Side-chain swaps in a minibinder for a LexA family regulator

The target, a LexA family transcriptional regulator from Betaproteobacteria: MVEYKDRLETAMKASGTSHQKLADALGVSYQAVKKVTDGKSKAFDAFNNARAARILGVTSDWLALGGTDIVQVESPVVPSGYVRLEHLSPTPSMGKGREMDSPVQLVQHLDVFEQWVREKVGSTNPSRIKILTGRGNSMSPTINDGDLVFVDVECRSIEAAGIYVLDVAGRLILKKAMILSSGTLIIRSDNIDEYPDEERYDLRHIADAITVCGKVMAWWSLRKG

The starting minibinder, 63 residues long: MTYYMQINLTDIPPSITRKEIEYFARQLFIWLYPDVDEDKIEIRIKQYPDGKTYLVVTTGEER

This is the structural model for those sequences.
């Protein structure tokens, strides 16, 4: 079986992308990329896998799962009026064992009304727009636990106020972010009753502390029993 | 076992047909509840006086 590290190296070689170049493009350390290619980490997380696939010119499904290119092609025909978008689950990371480490699964696509995505999200490009499930209550009542969240994974920096997906110390979180005219980045939760703190960063040094995985473009409220 | 899902449809374009809504609802419901008995899935559209429209999907012991 071809491992994730082998697929990653194959894609890097084919695209002429070095470890350092990929690390720079992902906003992670050289060592983070090296751990994956050395097999000391099983895979990038789901967001970095999608971004790596885009950088390297391959599908995220192939990079994450290997021979699953056939699954993308052999999936049921997308009905007229729909776009098939990937639902990202956390890619497992060796030694983490956290809730975000579930493997990417083949049945993690959702067909969504194309017109709604175009109007509310602003792009129907499936290599750019990904879906995740909101977890926890830190963004309540704006985004609640279980909501479907549409993320533009090409947005890799905080240039405006909005809700972003951040990788903070190996964890993917949703936060409201804004930039003051002073160059200070403010990161906070919308659930101020339970999460009253705000974090402040110097934009000149944010790349050393926080990785932006994407910008939240829209969400769909979903109640479950 | 009774499974339940509700989605706010108010923002769905009116050109989307009932058949399209049902396809989406079934796909999402099965995605949420992989062990659901598909033959028991019941789909209703619920409209309120304030103009809000919800898609309600259930199975099982609904009465």
């Amino acid at each position: 079986m071809v491992e994730y590290k082998d697929r990653l190296e194959t894609a890097m070689k084919a695209s002429g992308t070095s470890h350092q170049k990929l690390a720079d493009a992902l906003g992670v350390s050289y060592q983070a990329v090296k751990k994956v290619t050395d097999g000391k980490s099983k895979a990038f997380d789901a967001f970095n896998n999608a971004r790596a696939a885009r950088i390297l010119g391959v599908t995220s499904d192939w990079l994450a799962l290997g021979g699953t290119d056939i699954v993308q092609v052999e999936s049921p025909v997308v009905p007229s009026g729909y776009v098939r978008l990937e639902h990202l689950s956390p890619t497992p990371s060796m030694g983490k064992g956290r809730e975000m480490d579930s493997p990417v699964q083949l049945v993690q696509h959702l067909d969504v009304f194309e017109q709604w995505v175009r109007e509310k999200v602003g792009s129907t490009n499936p290599s750019r727009i990904k879906i995740l499930t909101g977890r926890g209550n830190s963004m309540s009542p704006t985004i609640n636990d279980g909501d479907l969240v549409f993320v533009d994974v090409e947005c890799r920096s905080i240039e405006a106020a909005g809700i972003y997906v951040l990788d903070v110390a190996g964890r993917l979180i949703l936060k409201k972010a804004m930039i003051l005219s002073s160059g200070t980045l403010i990161i906070r939760s919308d659930n101020i009753d339970e999460y009253p703190d705000e974090e402040r960063y110097d934009l000149r040094h944010i790349a050393d502390a926080i990785t932006v995985c994407g910008k939240v473009m829209a969400w769909w409220s979903l109640r479950k029993g | 076992m009774t499974y339940y899902m509700q989605i706010n449809l108010t923002d769905i374009p009116p050109s989307i047909t009932r058949k399209e809504i049902e396809y989406f609802a079934r796909q999402l419901f099965i995605w949420l509840y992989p062990d659901v008995d598909e033959d028991k899935i019941e789909i209703r559209i619920k409209q309120y006086p304030d103009g809000k429209t919800y898609l309600v999907v259930t199975t099982g012991e609904e009465r």

The site takes in the target's strand residues Tyr82, His87, Gln108 to Phe113, Leu148 and Trp219 to Lys224, helix residues Gln115, Trp116, Glu119 and Lys120, and loop residues Pro79 to Gly81 and Gly225. All structures and binding effects here come from calculation rather than experiment.

Every swap is in the binder, and residues numbered above 63 always belong to the target. Each trial modifies the reference, the best design so far. The first reference is the starting design, which has no reliably predicted binding position.

1. Asp11→Asn, Ile16→Ser and Gln27→Leu together underperform the reference in silico. The swaps remove a charge and a hydrophobic group from loop positions and make a helix position nonpolar. Neither design docks convincingly, so contacts cannot explain the decline.

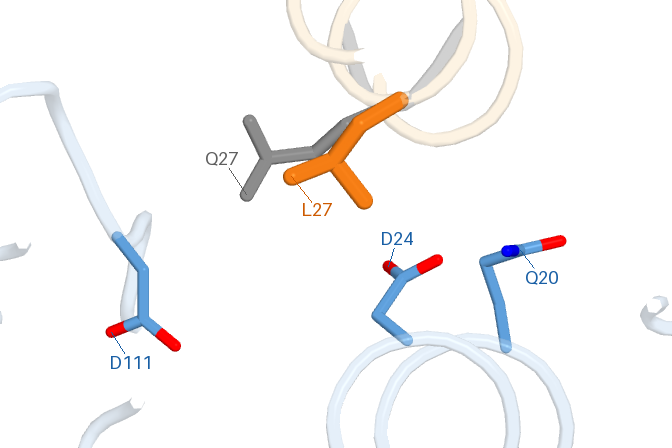
Gln27→Leu near target Gln20, Asp24 and Asp111, with the old side chain gray, the new one orange and target residues blue. These views use one predicted model apiece and draw its polar contacts as dashes; some don't hold up in repeat predictions, and the text doesn't count them.

2. With Asp11→Ala and Phe24→Tyr, the design underperforms in silico. The loop loses a carboxylate and the helix ring gains a hydroxyl, but the binder's placement remains uncertain and the cause is open.

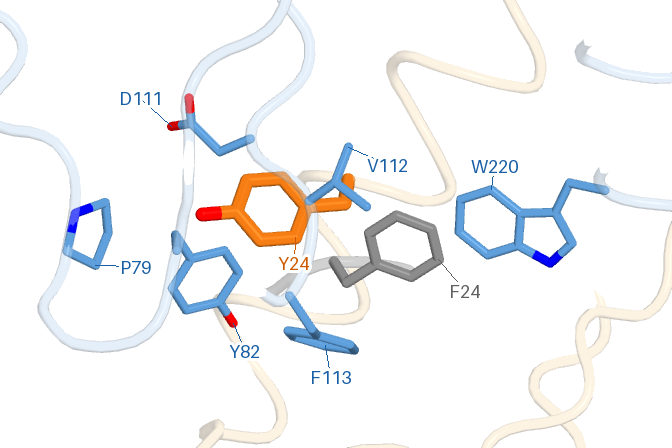
Phe24→Tyr among target Tyr82, Val112, Phe113 and Trp220.

3. Gln6→Asn and Ser15→Thr leave the design about level with the reference in silico. Both swaps are conservative, shortening an amide in the first strand and adding a methyl in the loop. No dependable pose emerges, and the starting design stays the reference.

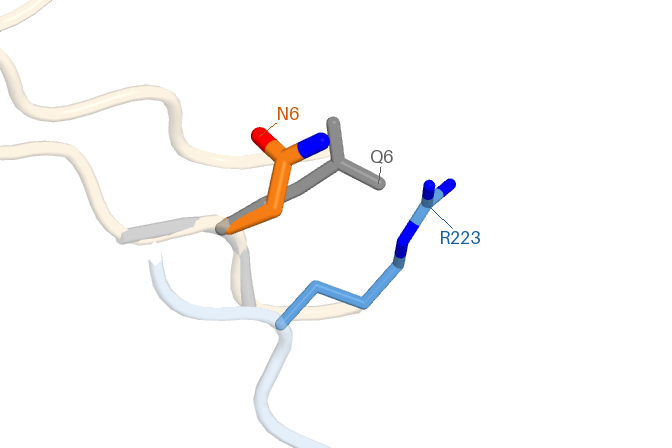
Gln6→Asn beside target Arg223.

4. The combination of Ile12→Val, Glu20→Gln and Trp31→Phe outperforms the reference in silico. A well-defined complex now appears. Val12 in the loop rests against the target's Phe113 and Trp220. In the helix, Gln20 lies against target Tyr82 and hydrogen-bonds to it through its own backbone, while Phe31 nestles among His87, Gln108 and Leu110. Smaller hydrophobic groups may fit these surfaces more easily, though no swap can be credited alone. All three carry forward.

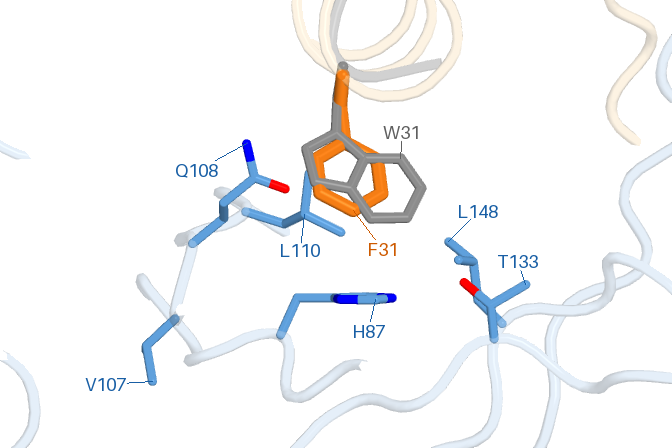
Trp31→Phe among target His87, Gln108, Leu110 and Leu148.

5. Gln6→Glu with Leu32→Asn outperforms the reference in silico. Binder position 6 already pairs its backbone with target Arg223, and glutamate adds side-chain contact and a salt bridge. At the end of the helix, Leu32 leaned on the target's Leu222 and Lys224, whereas Asn32 hydrogen-bonds to Lys224. Both new side chains plausibly suit this positively charged stretch, and both join the reference.

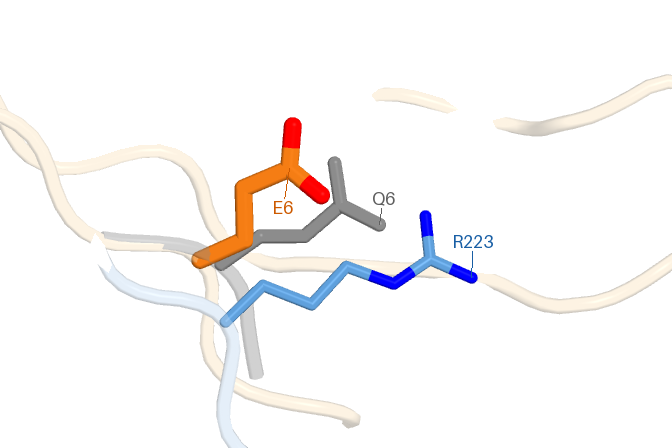
Gln6→Glu next to target Arg223.

6. Val12→Thr, Gln27→Arg and Tyr33→Arg underperform in silico by a wide margin. In the reference, Val12 touches target Trp220, Gln27 lies against Leu110 and Asp111 and hydrogen-bonds to the Asp111 backbone, and Tyr33 only grazes Lys224 and Gly225. The variant has no reliable pose. A hydroxyl at a hydrophobic contact, a long cation replacing the amide, or added positive charge near Lys224 could each contribute.

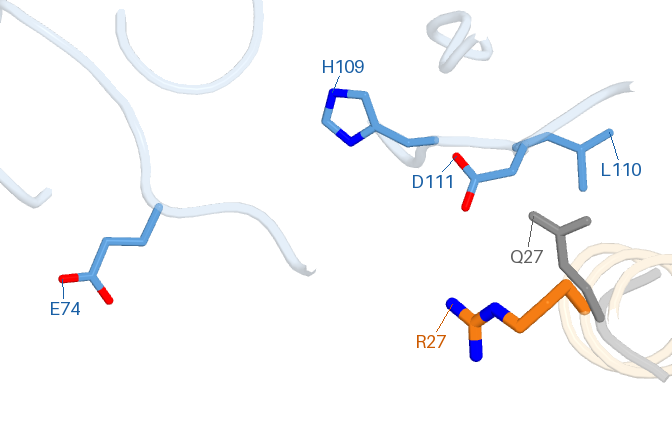
Gln27→Arg near target Glu74, His109, Leu110 and Asp111.

7. A variant carrying Tyr4→Trp, Tyr23→Phe and Leu28→Met underperforms in silico. Trp4 keeps the backbone pairing with target Gly225 and also reaches Arg223 and Lys224. Phe23 stays against Pro79 and Tyr82 but, lacking a hydroxyl, loses the hydrogen bond to Asp111. Met28 retains Leu110 and Leu148 but lets go of Leu222. Elsewhere, binder Tyr33 gains a hydrogen bond to the Gly225 backbone, while Glu6, Ile7 and Phe24 each lose packing. The losses apparently outweigh the gains.

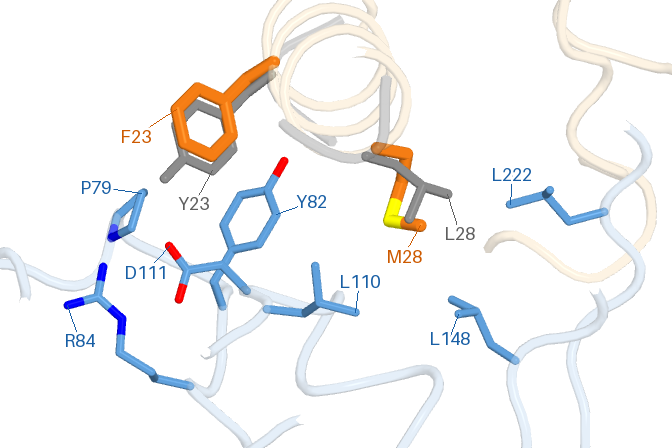
Tyr23→Phe and Leu28→Met facing target Pro79, Tyr82, Leu110, Asp111, Leu148 and Leu222.

8. Restoring two starting residues, Glu6→Gln and Phe31→Trp, gives a design that underperforms in silico. Gln6 still pairs with and touches target Arg223, but a neutral amide cannot form the salt bridge. Trp31 keeps His87 and Gln108, adds a hydrogen bond to Gln108, and trades Leu110 for Leu148. Either the missing charge or the larger ring may be responsible, and the new hydrogen bond does not compensate.

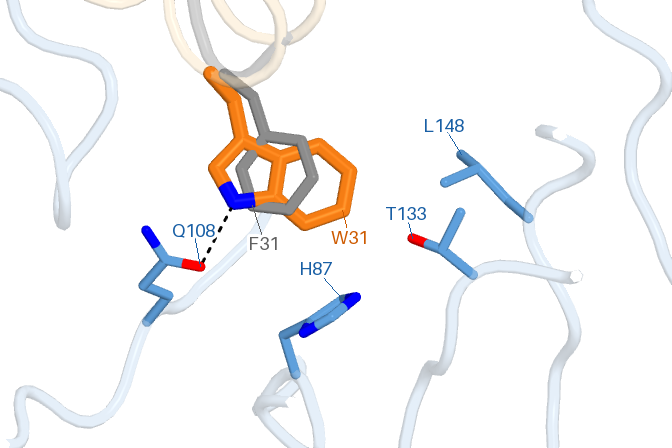
Phe31→Trp among target His87, Gln108, Thr133 and Leu148.

9. Tyr4→Leu and Gln27→Arg heavily underperform the reference in silico. Tyr4 had rested on target Gly225 and paired with its backbone, and Gln27 had bonded to the backbone of Asp111. The variant cannot be placed with confidence. Arg27 is shared with trial 6, which makes it a suspect, although losing the ring at position 4 may also matter.

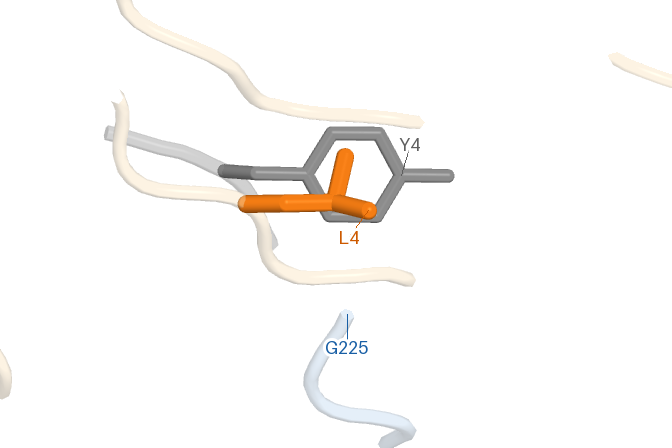
Tyr4→Leu beside target Gly225.

10. With Asp11→Glu, Pro13→Arg and Gln27→Phe, the design underperforms sharply in silico. The reference's loop meets the target helix, Asp11 against Lys120 and Pro13 against Gln115, but the variant has no settled binding mode. Replacing proline may loosen that loop, and a phenyl ring cannot supply Gln27's hydrogen bond to the target backbone.

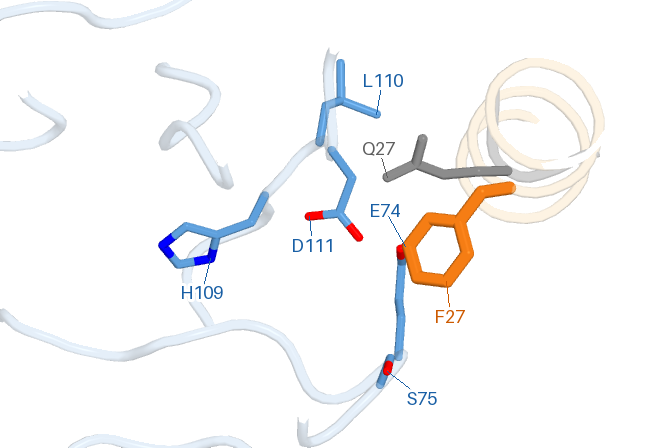
Gln27→Phe near target Glu74, His109, Leu110 and Asp111.

11. Glu6→Asp, Tyr23→Leu and Tyr33→Lys underperform in silico. Asp6 keeps the backbone pairing with target Arg223 but loses the salt bridge, perhaps because it is too short. Leu23 gives up Pro79, Tyr82 and the hydrogen bond to Asp111, touching the target's Gln20 instead. Lys33 makes no lasting contact where tyrosine brushed the target's C-terminus. Binder Tyr4 picks up Lys224, while Phe24 loses Val112. As in trial 7, the decline accompanies loss of the Tyr23 hydroxyl.

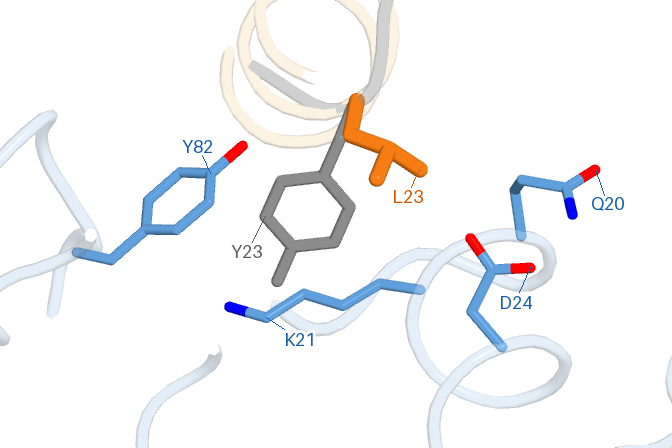
Tyr23→Leu near target Gln20, Lys21, Asp24 and Tyr82.

12. Asn8→His and Glu42→Lys strongly outperform the reference in silico. His8, like asparagine, lies against target Ser221 and pairs with its backbone, though the position's hydrogen bond to Trp220 disappears. Position 42, in the second strand, has no persistent target contact before or after. Nearby, binder Met5 now meets Leu222 and Leu9 meets Phe113 and Trp220, while Glu6 slips off Arg223's side chain and Val12 off Trp220. The first strand may be better seated, but the swapped residues' own contacts do not explain so large a gain. Both swaps carry forward.

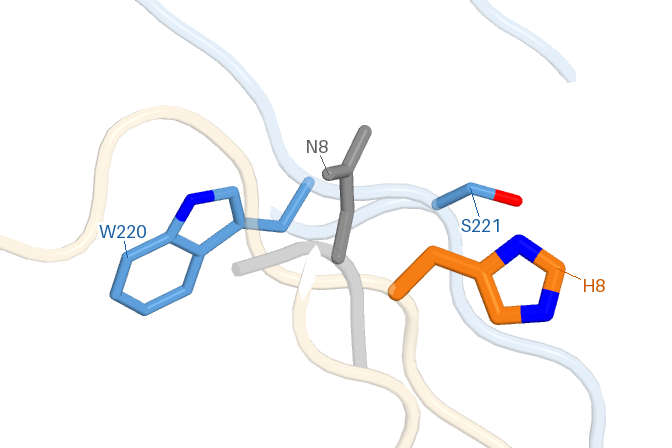
Asn8→His alongside target Trp220 and Ser221.

13. Thr10→Ser with Asp11→Ala underperforms badly in silico. Thr10 had hydrogen-bonded through its backbone to target Trp116, and Ser10 has no stable contact. Asp11, which forms a salt bridge with Lys120 in this reference, becomes an alanine that only skims Trp116 and Lys120. Binder Leu9 also loses Phe113 and Pro13 loses Trp116, while binder Gln20 gains a hydrogen bond to the Ser80 backbone. The loop seems to have lost its hold on the target helix.

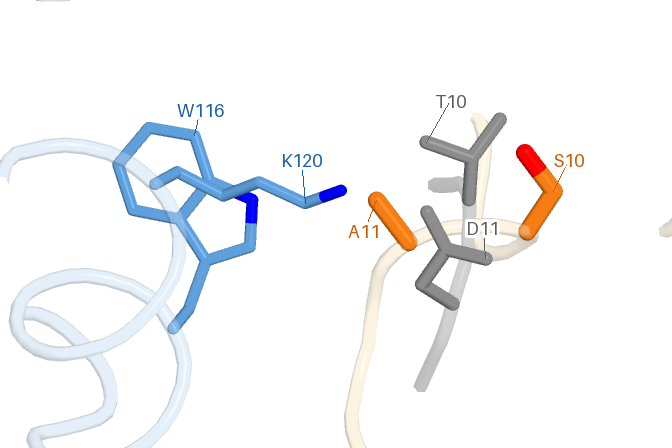
Thr10→Ser and Asp11→Ala facing target Trp116 and Lys120.

14. Tyr4→Glu, Pro13→Asn and Phe31→Tyr together underperform greatly in silico. The swaps alter the contacts at target Gly225, at Gln115 and Trp116, and at the patch formed by His87, Gln108 and Leu110, and no trustworthy pose remains. Each makes a packing side chain more polar, which may be costly where water is excluded.

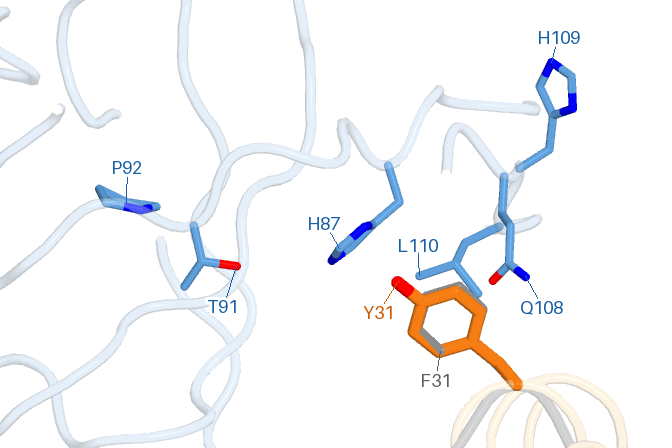
Phe31→Tyr among target His87, Gln108, His109 and Leu110.

15. The variant with Asp11→Ala, Gln27→Asn and Val36→Ala underperforms severely in silico. Its position on the target is unresolved. Alanine cannot make the Lys120 salt bridge, and the shorter amide may not reach the Asp111 backbone as Gln27 did. Binder Val36 had no regular target contact, so any effect there is probably indirect.

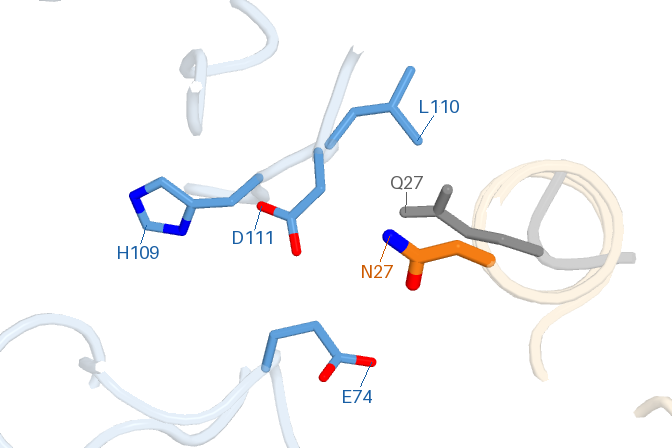
Gln27→Asn near target His109, Leu110 and Asp111.

16. Leu9→Glu, Lys19→Phe and Leu28→Trp underperform the reference in silico by a large amount. Leu9 had covered the target's Phe113 and Trp220, Leu28 had fitted among Leu110, Leu148 and Leu222, and Lys19 made no consistent contact. The variant yields no credible complex. A charge against aromatic rings and a bulky indole in a leucine-lined pocket are both likely liabilities.

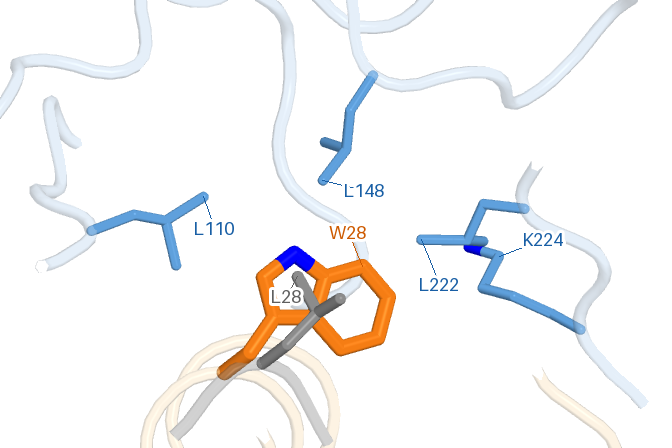
Leu28→Trp among target Leu110, Leu148, Leu222 and Lys224.

17. With Ile7→Leu and Asp11→Ala, the design underperforms markedly in silico. Leu7 touches target Trp220 and Leu222 just as isoleucine did. Ala11 loses the salt bridge and only brushes Trp116, Glu119 and Lys120. Together with trial 13, this points toward the missing aspartate, although leucine's weaker preference for strands could contribute.

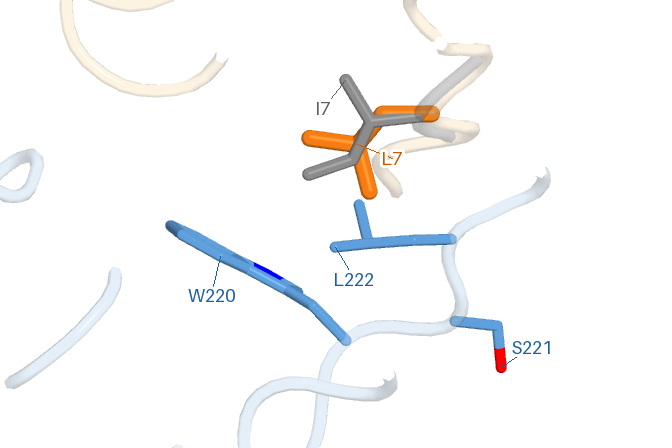
Ile7→Leu against target Trp220, Ser221 and Leu222.

The best design overall comes from trial 12 and carries Gln6→Glu, Asn8→His, Ile12→Val, Glu20→Gln, Trp31→Phe, Leu32→Asn and Glu42→Lys. It far outperforms the starting design in silico, and its interface is predicted with confidence.

Its sequence: MTYYMEIHLTDVPPSITRKQIEYFARQLFIFNYPDVDEDKIKIRIKQYPDGKTYLVVTTGEER

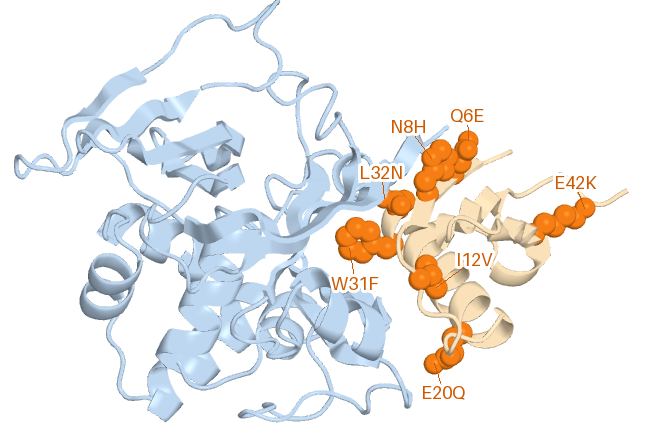
The final complex, with the target pale blue, the binder pale orange and side chains that differ from the start as orange spheres.

For this target, the predictions favor a binder strand that pairs with the C-terminal strand, with binder positions 4, 6 and 8 bonding to the backbones of Gly225, Arg223 and Ser221. Hydrophobic Met5, Ile7 and Leu9 cover the target's Leu222, Trp220 and Phe113. The favored design has tyrosine at 4, histidine at 8 and glutamate at 6, although the Arg223 salt bridge is absent from its final model. Toward the target helix, it offers Thr10 to Trp116, acidic Asp11 to Lys120, and Pro13 to Gln115 and Trp116.

On the binder helix, the predictions favor Tyr23 and Gln27 as hydrogen-bond partners for the target's Asp111, Phe24 against Val112, Phe113 and Trp220, Leu28 in the leucine pocket, and Phe31 against His87, Gln108 and Leu110. Asn32 and Tyr33 meet Lys224.

The predictions argue against replacing the binder's Asp11, Tyr23 or Gln27, since every variant that does so underperforms. They also disfavor added polarity at packing positions 9, 13 and 31, and extra bulk at 28 and 31. Because the swaps always come in groups, each single-position preference remains an inference.